# Reshaping a nanobody against a DUF309 protein

The target was a DUF309 domain-containing protein from the Bacteroidota/Chlorobiota group.

Target sequence: MIGSILIDIEEGIKLFNSSDFFAAHDYFEDLWMNAEQKDKLFFQGMVQISVASYHLTHNNLNGAQSQYIKSADKLKNYLPEYYGVNLEKLLNDADKIKRNIANHLVDYRNQIDAGLILKIDFNKK

Starting nanobody, numbered sequentially along the chain: DVQLVESGGGLVQPGGSLRLSCAASESYISRRIMAWYRQGPGEQRELVAVITGSNRTAYADSVKGRFTISRDNAKNMVYLLMSNLRPEDTAVYYCNRAKRIPWGQGTQVTVSS

Computed backbone of the complex, before any changes:
Amino acid sequence: MIGSILIDIEEGIKLFNSSDFFAAHDYFEDLWMNAEQKDKLFFQGMVQISVASYHLTHNNLNGAQSQYIKSADKLKNYLPEYYGVNLEKLLNDADKIKRNIANHLVDYRNQIDAGLILKIDFNKK
Amino acid sequence: DVQLVESGGGLVQPGGSLRLSCAASESYISRRIMAWYRQGPGEQRELVAVITGSNRTAYADSVKGRFTISRDNAKNMVYLLMSNLRPEDTAVYYCNRAKRIPWGQGTQVTVSS
Repeated sequence: MIGSILIDIEEGIKLFNSSDFFAAHDYFEDLWMNAEQKDKLFFQGMVQISVASYHLTHNNLNGAQSQYIKSADKLKNYLPEYYGVNLEKLLNDADKIKRNIANHLVDYRNQIDAGLILKIDFNKK
Repeated sequence: DVQLVESGGGLVQPGGSLRLSCAASESYISRRIMAWYRQGPGEQRELVAVITGSNRTAYADSVKGRFTISRDNAKNMVYLLMSNLRPEDTAVYYCNRAKRIPWGQGTQVTVSS
């Protein structure tokens, strides 16, 4: 059916994994706006984790922290994997950067580790 | 604000061909899920063709085998090649990014003998 092909997450994943987080959030927002009810929280969570990563790489650590928390709260409903996205790994990796941010906000000597910038593990089906 | 510009419509005989074009700024159509819709007189707008960010395509049953959607990311263009046109294809044709941006003016296609 023509309507069922409107879900194409792969390009959003490519944008996210190239650290083009603004473009990734905008792409997932397109999917979110047209999502069926069962998928609304998933795509909203993908938007939020993209926004969080955008904030992280643009020196808005409080905004990043807030959005990582919000995204995890939504994406946990789709564990361990959804539409080929390894959410178990993604959320575990997001926990690492959330803790790094929290520790830095308490004590600036706890440096933000750029190696924790998220990548999405995706298995095209 | 984003503005979509549809073009390429016109009057054509049954069996004829037309190529419609859809232009917008780079950030709004390049590598996005884009679709063509059409609206006939007194009808609701209907989805005709979709091209995904990874360039997979799908078509309404009424146009399969006759219409081809394509894109040129370098030019920020999406196209609809319409072949073997029928009177029932008469409509205003619109492109959009999954209905997310305001509709353009559309381009009129009239198929009449």

All structures and outcomes here were computed, not measured, and real binding may differ.

## Round 1: Thr57→Gly + Ala98→His

In the binder, Thr57 of CDR2 grazed target Ile5, and Ala98 of CDR3 made a backbone hydrogen bond to target Asn34. Swapping both gave a looser predicted binder than the starting design, which remained the running best. The variant could not be placed reliably, leaving no contacts to explain why.

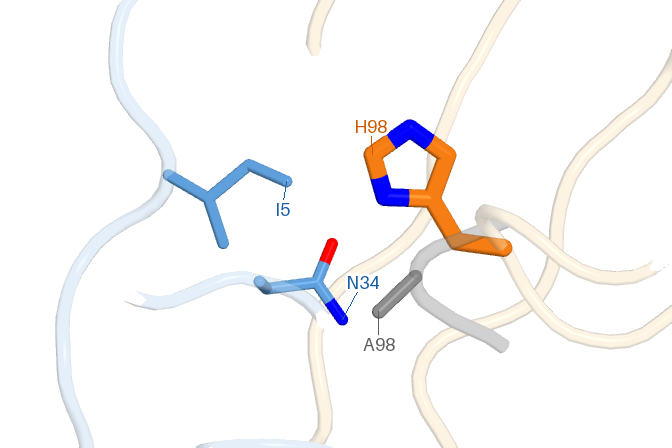
Ala98→His is shown with target Ile5 and Asn34, the old side chain in gray, the new in orange and target residues in blue. Dashes in these pictures mark polar contacts in a single prediction; some don't hold up in repeat predictions, and the text doesn't count them.

## Round 2: Ser54→Gln + Ala98→Pro

Ser54 in CDR2 hydrogen-bonded to target Asp8, and Ala98 to target Asn34. The pair of swaps improved predicted binding and was kept. Gln54 made a backbone hydrogen bond to target Asp8, lay against Glu10 and hydrogen-bonded to Glu11 and Lys14, while Pro98 preserved the Asn34 bond. Either glutamine's reach or proline's stiffness could have helped.

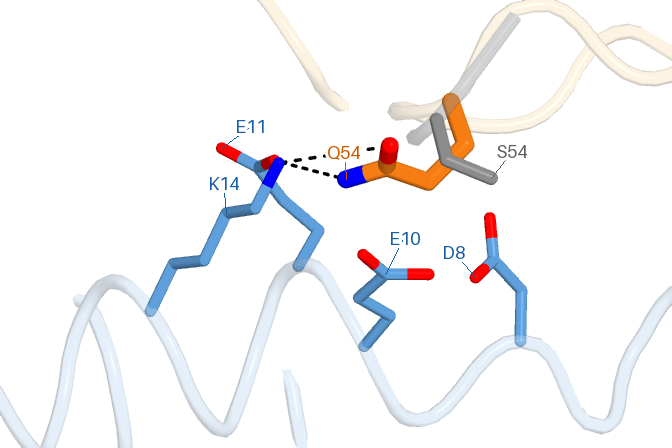
Ser54→Gln is shown with target Asp8, Glu10, Glu11 and Lys14.

## Round 3: Lys99→Asn

Lys99 in CDR3 rested against target Met33 and Asn34. With asparagine there, predicted affinity rose, and the swap was carried forward. Asn99 hydrogen-bonded to target Asn34, and neighboring Pro98 gained contact with target Leu6. The shorter side chain may have let the loop settle closer.

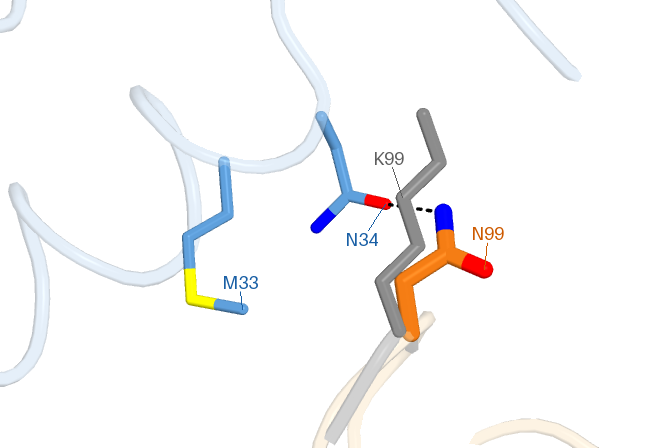
Lys99→Asn is shown with target Met33 and Asn34.

## Round 4: Arg31→His + Gly53→Pro

Arg31 in CDR1 lay against target Glu11, and Gly53 in CDR2 just brushed target Asp8. These swaps left a much stronger predicted binder, the new running best.

His31 hydrogen-bonded to target Glu11 and touched Leu15, while Pro53 sat against target Glu11 and Tyr27. Binder Arg56 gained a salt bridge to target Glu10 but also neared the like-charged Lys124. Some contacts went, including binder Asn99's hydrogen bond. Proline plausibly filled space and steadied the loop, though neither swap was tested alone.

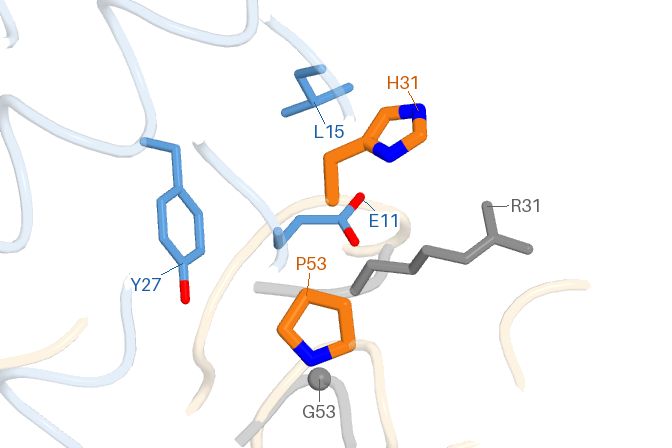
Arg31→His + Gly53→Pro is shown with target Glu11, Leu15 and Tyr27.

## Round 5: Arg56→Leu

Arg56 in CDR2 formed salt bridges with target Asp8 and Glu10, close to Lys124. With leucine, the nanobody was expected to bind far less tightly, so arginine stayed. Leu56 merely leaned on target Asp8. Pairing with the carboxylates was apparently worth much more than relieving any repulsion from the lysine.

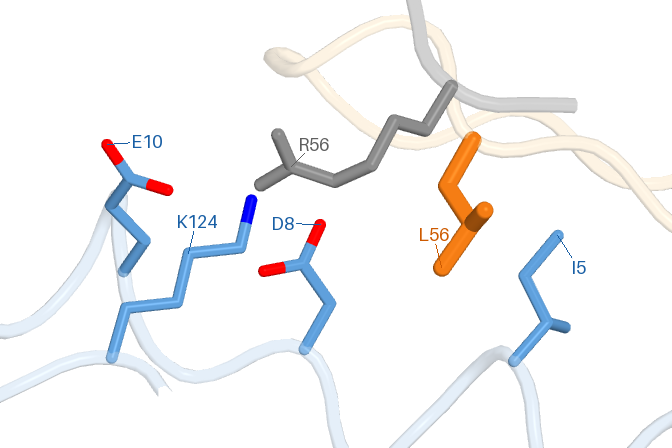
Arg56→Leu is shown with target Ile5, Asp8, Glu10 and Lys124.

## Round 6: Val50→Ile + Pro53→Leu

Val50 in CDR2 touched target Ile2 and Ile5, and Pro53 touched target Glu11 and Tyr27. The modelled interaction suffered badly, and both swaps were dropped. Ile50 added target Leu6 and Leu53 still reached target Tyr27, but binder His31 lost its hold on target Glu11 and Leu15. Extra bulk, or the loss of proline's rigidity, may have disturbed the neighboring fit.

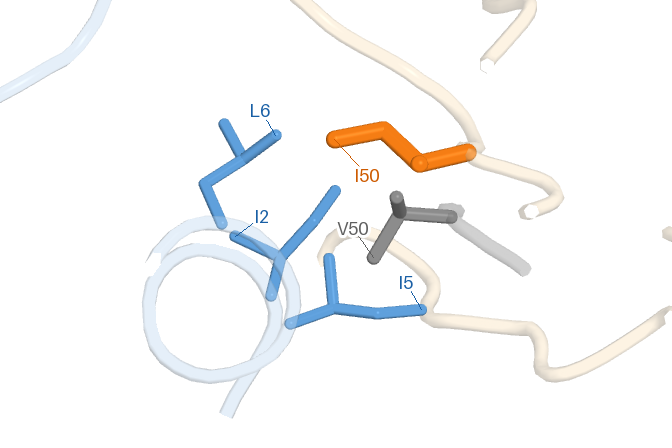
Val50→Ile is shown with target Ile2, Ile5 and Leu6.

## Round 7: Ile33→Thr + Val50→Tyr

Ile33 in CDR1 rested on target Tyr27, and Val50 on target Ile2 and Ile5. The resulting nanobody was predicted to be a far looser binder than the running best and was discarded. Thr33 found no lasting partner, while Tyr50 traded target Ile2 for Leu6, hydrogen-bonding to its backbone. Both swaps brought hydroxyls to a hydrophobic patch, and either may have fitted poorly.

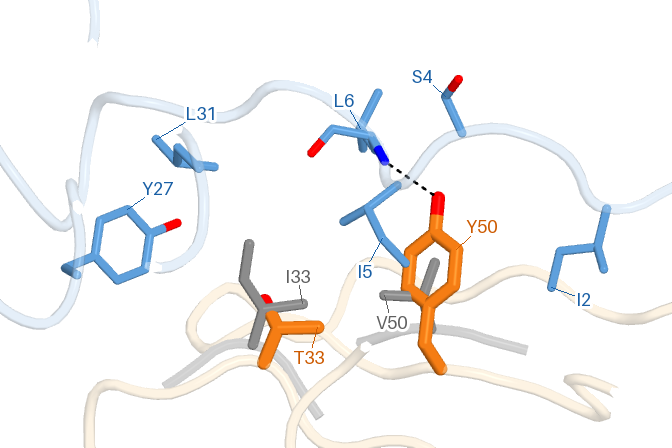
Ile33→Thr + Val50→Tyr is shown with target Ile2, Ile5, Leu6 and Tyr27.

## Round 8: Ile33→Phe

Here binder Ile33, against target Tyr27, changed alone. Phenylalanine sharply impaired predicted binding and was not kept. It reached target Tyr27, Asp30 and Leu31, but the nanobody shifted, separating its Val50 and Thr52 from target Ile5 and breaking His31's hydrogen bond to target Glu11. The ring was probably too large for the existing pose.

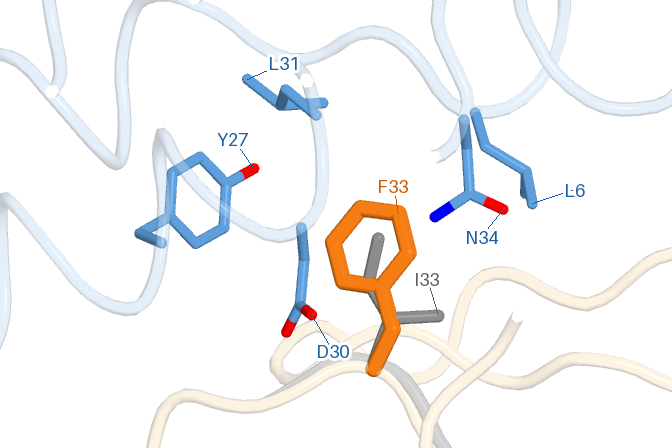
Ile33→Phe is shown with target Tyr27, Asp30 and Leu31, the old binder superimposed on the new pose.

## Round 9: Gln54→Arg

Binder Gln54 touched target Glu10 and hydrogen-bonded to Glu11. For the arginine variant, predicted affinity fell, and glutamine stayed. Arg54 formed a salt bridge with target Glu10, while binder Arg56 lost its own bridge to that residue. The added charge seemed to compete for a partner already taken.

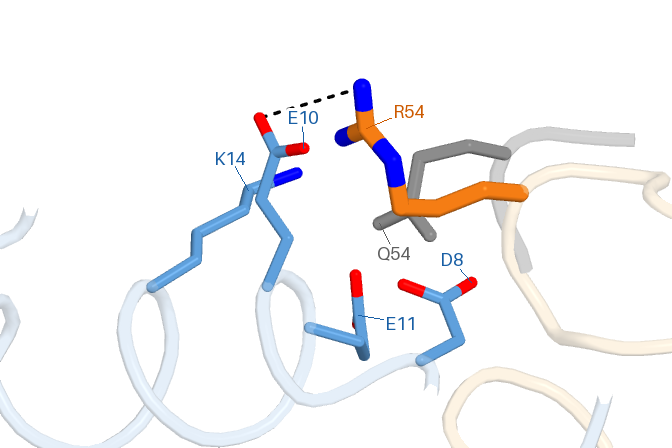
Gln54→Arg is shown with target Asp8, Glu10, Glu11 and Lys14.

## Round 10: Gln54→Ser

The same glutamine, beside target Glu10 and Glu11, went back to the original serine. That left a weaker predicted binder, which was set aside. Ser54 still hydrogen-bonded to target Glu11, but binder His31 lost its Glu11 bond and Leu15 contact, and binder Arg56 its Glu10 bridge. Glutamine thus appeared to support the polar network around it.

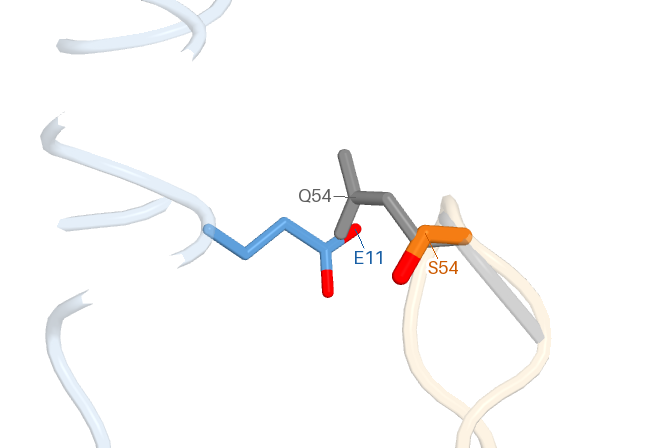
Gln54→Ser is shown with target Glu11, the old binder superimposed on the new pose.

## Round 11: Ser30→Ile + Thr52→Asn

Ser30 in CDR1 had no consistent partner, while Thr52 in CDR2 lay against target Ile5 and Asp8. The variant was expected to bind more tightly and became the running best. Ile30 likewise stayed off the target, and Asn52 hydrogen-bonded to target Asp8. An amide suits that carboxylate, although an indirect effect of Ile30 could not be excluded.

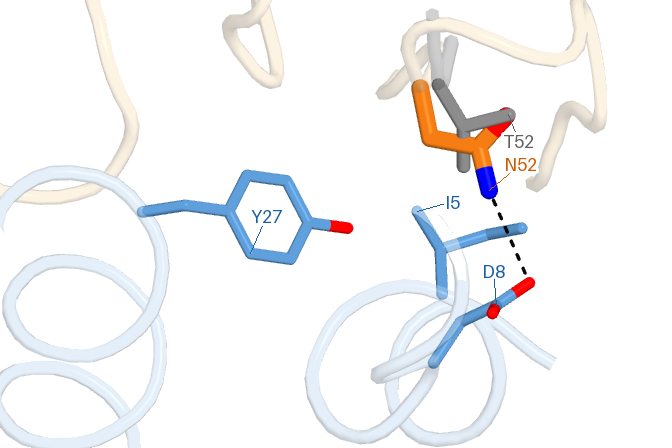
Thr52→Asn is shown with target Ile5, Asp8 and Tyr27.

## Round 12: Arg100→Lys

Arg100 in CDR3 formed salt bridges with target Glu29 and Asp30 and lay along Met33. The modelled interaction was essentially unaffected, and the running best kept arginine. Lys100 held none of those contacts steadily. Perhaps a positive charge near this acidic surface was enough.

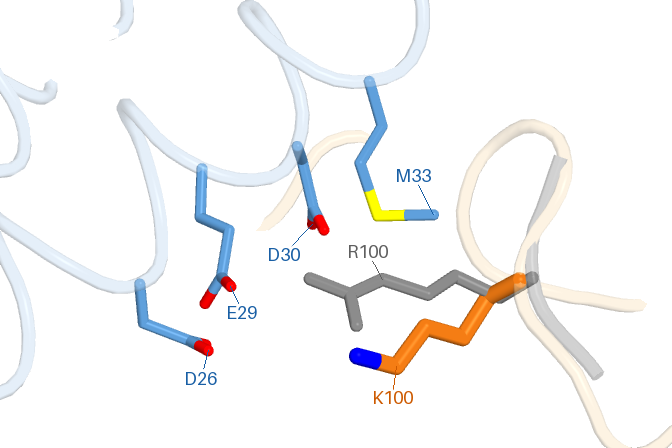
Arg100→Lys is shown with target Glu29, Asp30 and Met33.

## Round 13: Arg32→Lys + Arg97→Phe

Arg32 in CDR1 paired with target Asp26, and Arg97 in CDR3 with target Asp26 and Asp30. The double swap gave a far looser predicted binder and was dropped. Lys32 bridged both aspartates, Phe97 engaged nothing steadily, and binder Arg100 exchanged target Glu29 for Asp26. Losing Arg97's charge was the likelier cause, though it was not isolated.

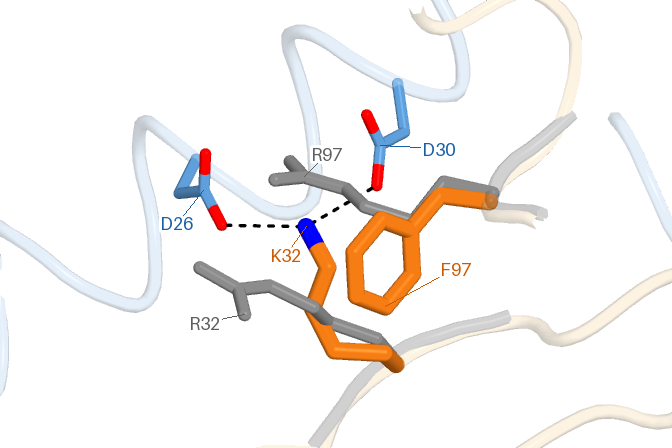
Arg32→Lys + Arg97→Phe is shown with target Asp26 and Asp30.

## Round 14: Arg56→Pro + Tyr59→Phe

In CDR2, Arg56 bridged target Asp8 and Glu10, while Tyr59 skimmed target Ile2. Together the swaps greatly impaired predicted binding, and neither was kept. Phe59 made the same glancing contact, but Pro56 touched only target Ile5, and binder Asn52 lost its Asp8 bond. As with leucine, the missing salt bridges were the probable cost.

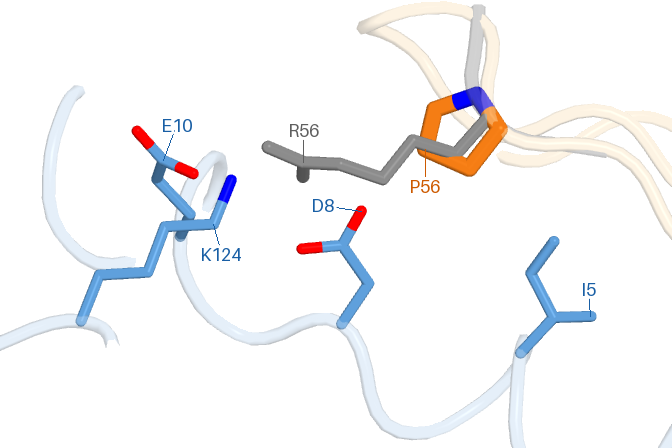
Arg56→Pro is shown with target Ile5, Asp8, Glu10 and Lys124.

## Round 15: Thr57→Gln + Arg100→Tyr

Binder Thr57 grazed target Ile5, and Arg100 engaged target Glu29, Asp30 and Met33. Predicted affinity fell steeply, so the running best stood. Gln57 had no stable partner, Tyr100 kept only Met33, and binder Arg97 lost its bridge to target Asp26. Since lysine had been tolerated, removing the charge at 100 may have mattered, but Gln57 could have contributed.

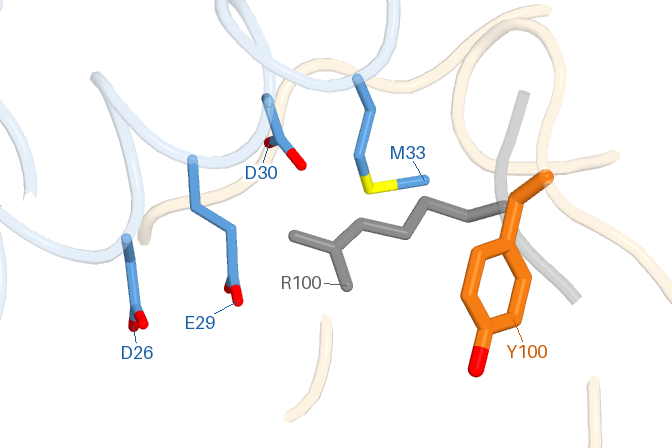
Arg100→Tyr is shown with target Asp26, Glu29, Asp30 and Met33.

## Round 16: Thr57→Phe + Arg97→Asn

Binder Thr57, at the edge of target Ile5, changed along with Arg97, the partner of target Asp26 and Asp30. This left a much weaker predicted binder, which was discarded. Phe57 hardly reached Ile5, and Asn97 only hydrogen-bonded to Asp30. A neutral amide probably could not replace the salt bridges, though the two effects were inseparable.

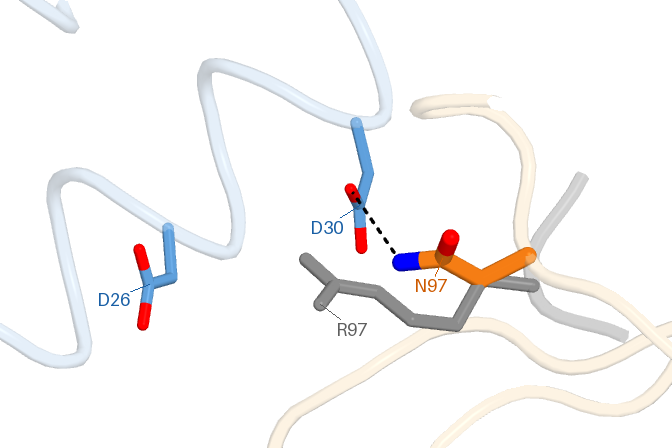
Arg97→Asn is shown with target Asp26 and Asp30.

## Round 17: Pro53→Ala + Gln54→Ser

Binder Pro53 sat against target Glu11 and Tyr27, and Gln54 engaged target Glu10 and Glu11. The variant was expected to bind far less tightly and was not kept. Ala53 lost Tyr27, Ser54 hydrogen-bonded to target Asp8, and binder Arg56 lost its Glu10 bridge. The drop exceeded that for serine alone, suggesting that proline made its own contribution.

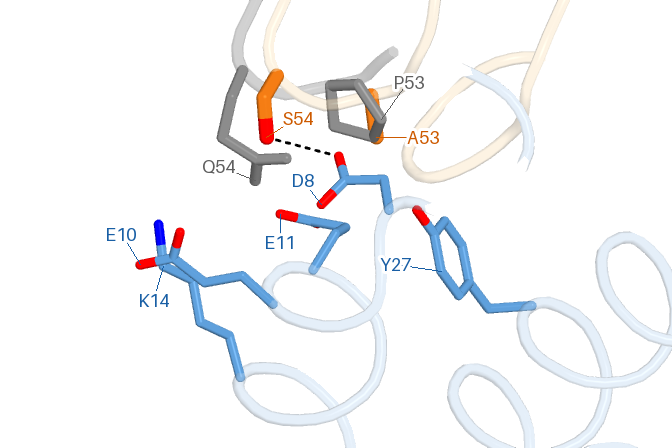
Pro53→Ala + Gln54→Ser is shown with target Asp8, Glu10, Glu11 and Tyr27.

## The final design and what the predictions favored

The best design came from round 11 and was predicted to bind far better than the start, with a confidently modelled interface. It carried Ser30→Ile + Arg31→His + Thr52→Asn + Gly53→Pro + Ser54→Gln + Ala98→Pro + Lys99→Asn.

Final sequence: DVQLVESGGGLVQPGGSLRLSCAASESYIIHRIMAWYRQGPGEQRELVAVINPQNRTAYADSVKGRFTISRDNAKNMVYLLMSNLRPEDTAVYYCNRPNRIPWGQGTQVTVSS

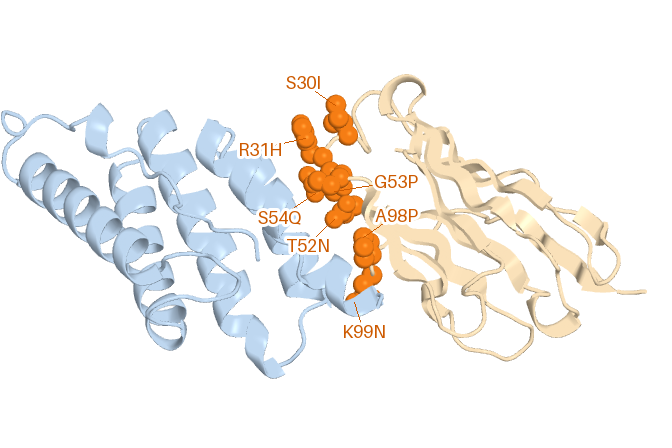
The final complex is shown with the target in pale blue, the binder in pale orange and side chains changed from the start as orange spheres.

The predictions favored a binder that matched two acidic patches and the hydrophobic surface beside them. Around target Asp8, Glu10 and Glu11, that meant arginine at binder position 56, hydrogen-bonding side chains in His31, Asn52 and Gln54, and a compact, rigid Pro53 reaching target Tyr27. Facing target Asp26, Glu29 and Asp30, it meant positive charges at binder positions 32, 97 and 100, with lysine acceptable at 100.

The target's Met1, Ile2, Ile5, Leu6 and Tyr27 were best covered by modest nonpolar side chains: binder Ile33, Leu47, Val50, Ala58 and Pro98. The predictions disfavored an aromatic ring at 33, arginine or serine at 54, and loss of the charge at 56. On the less certain evidence of paired swaps, they also argued against enlarging Val50, replacing Pro53 or Thr57, and neutralizing positions 97 or 100.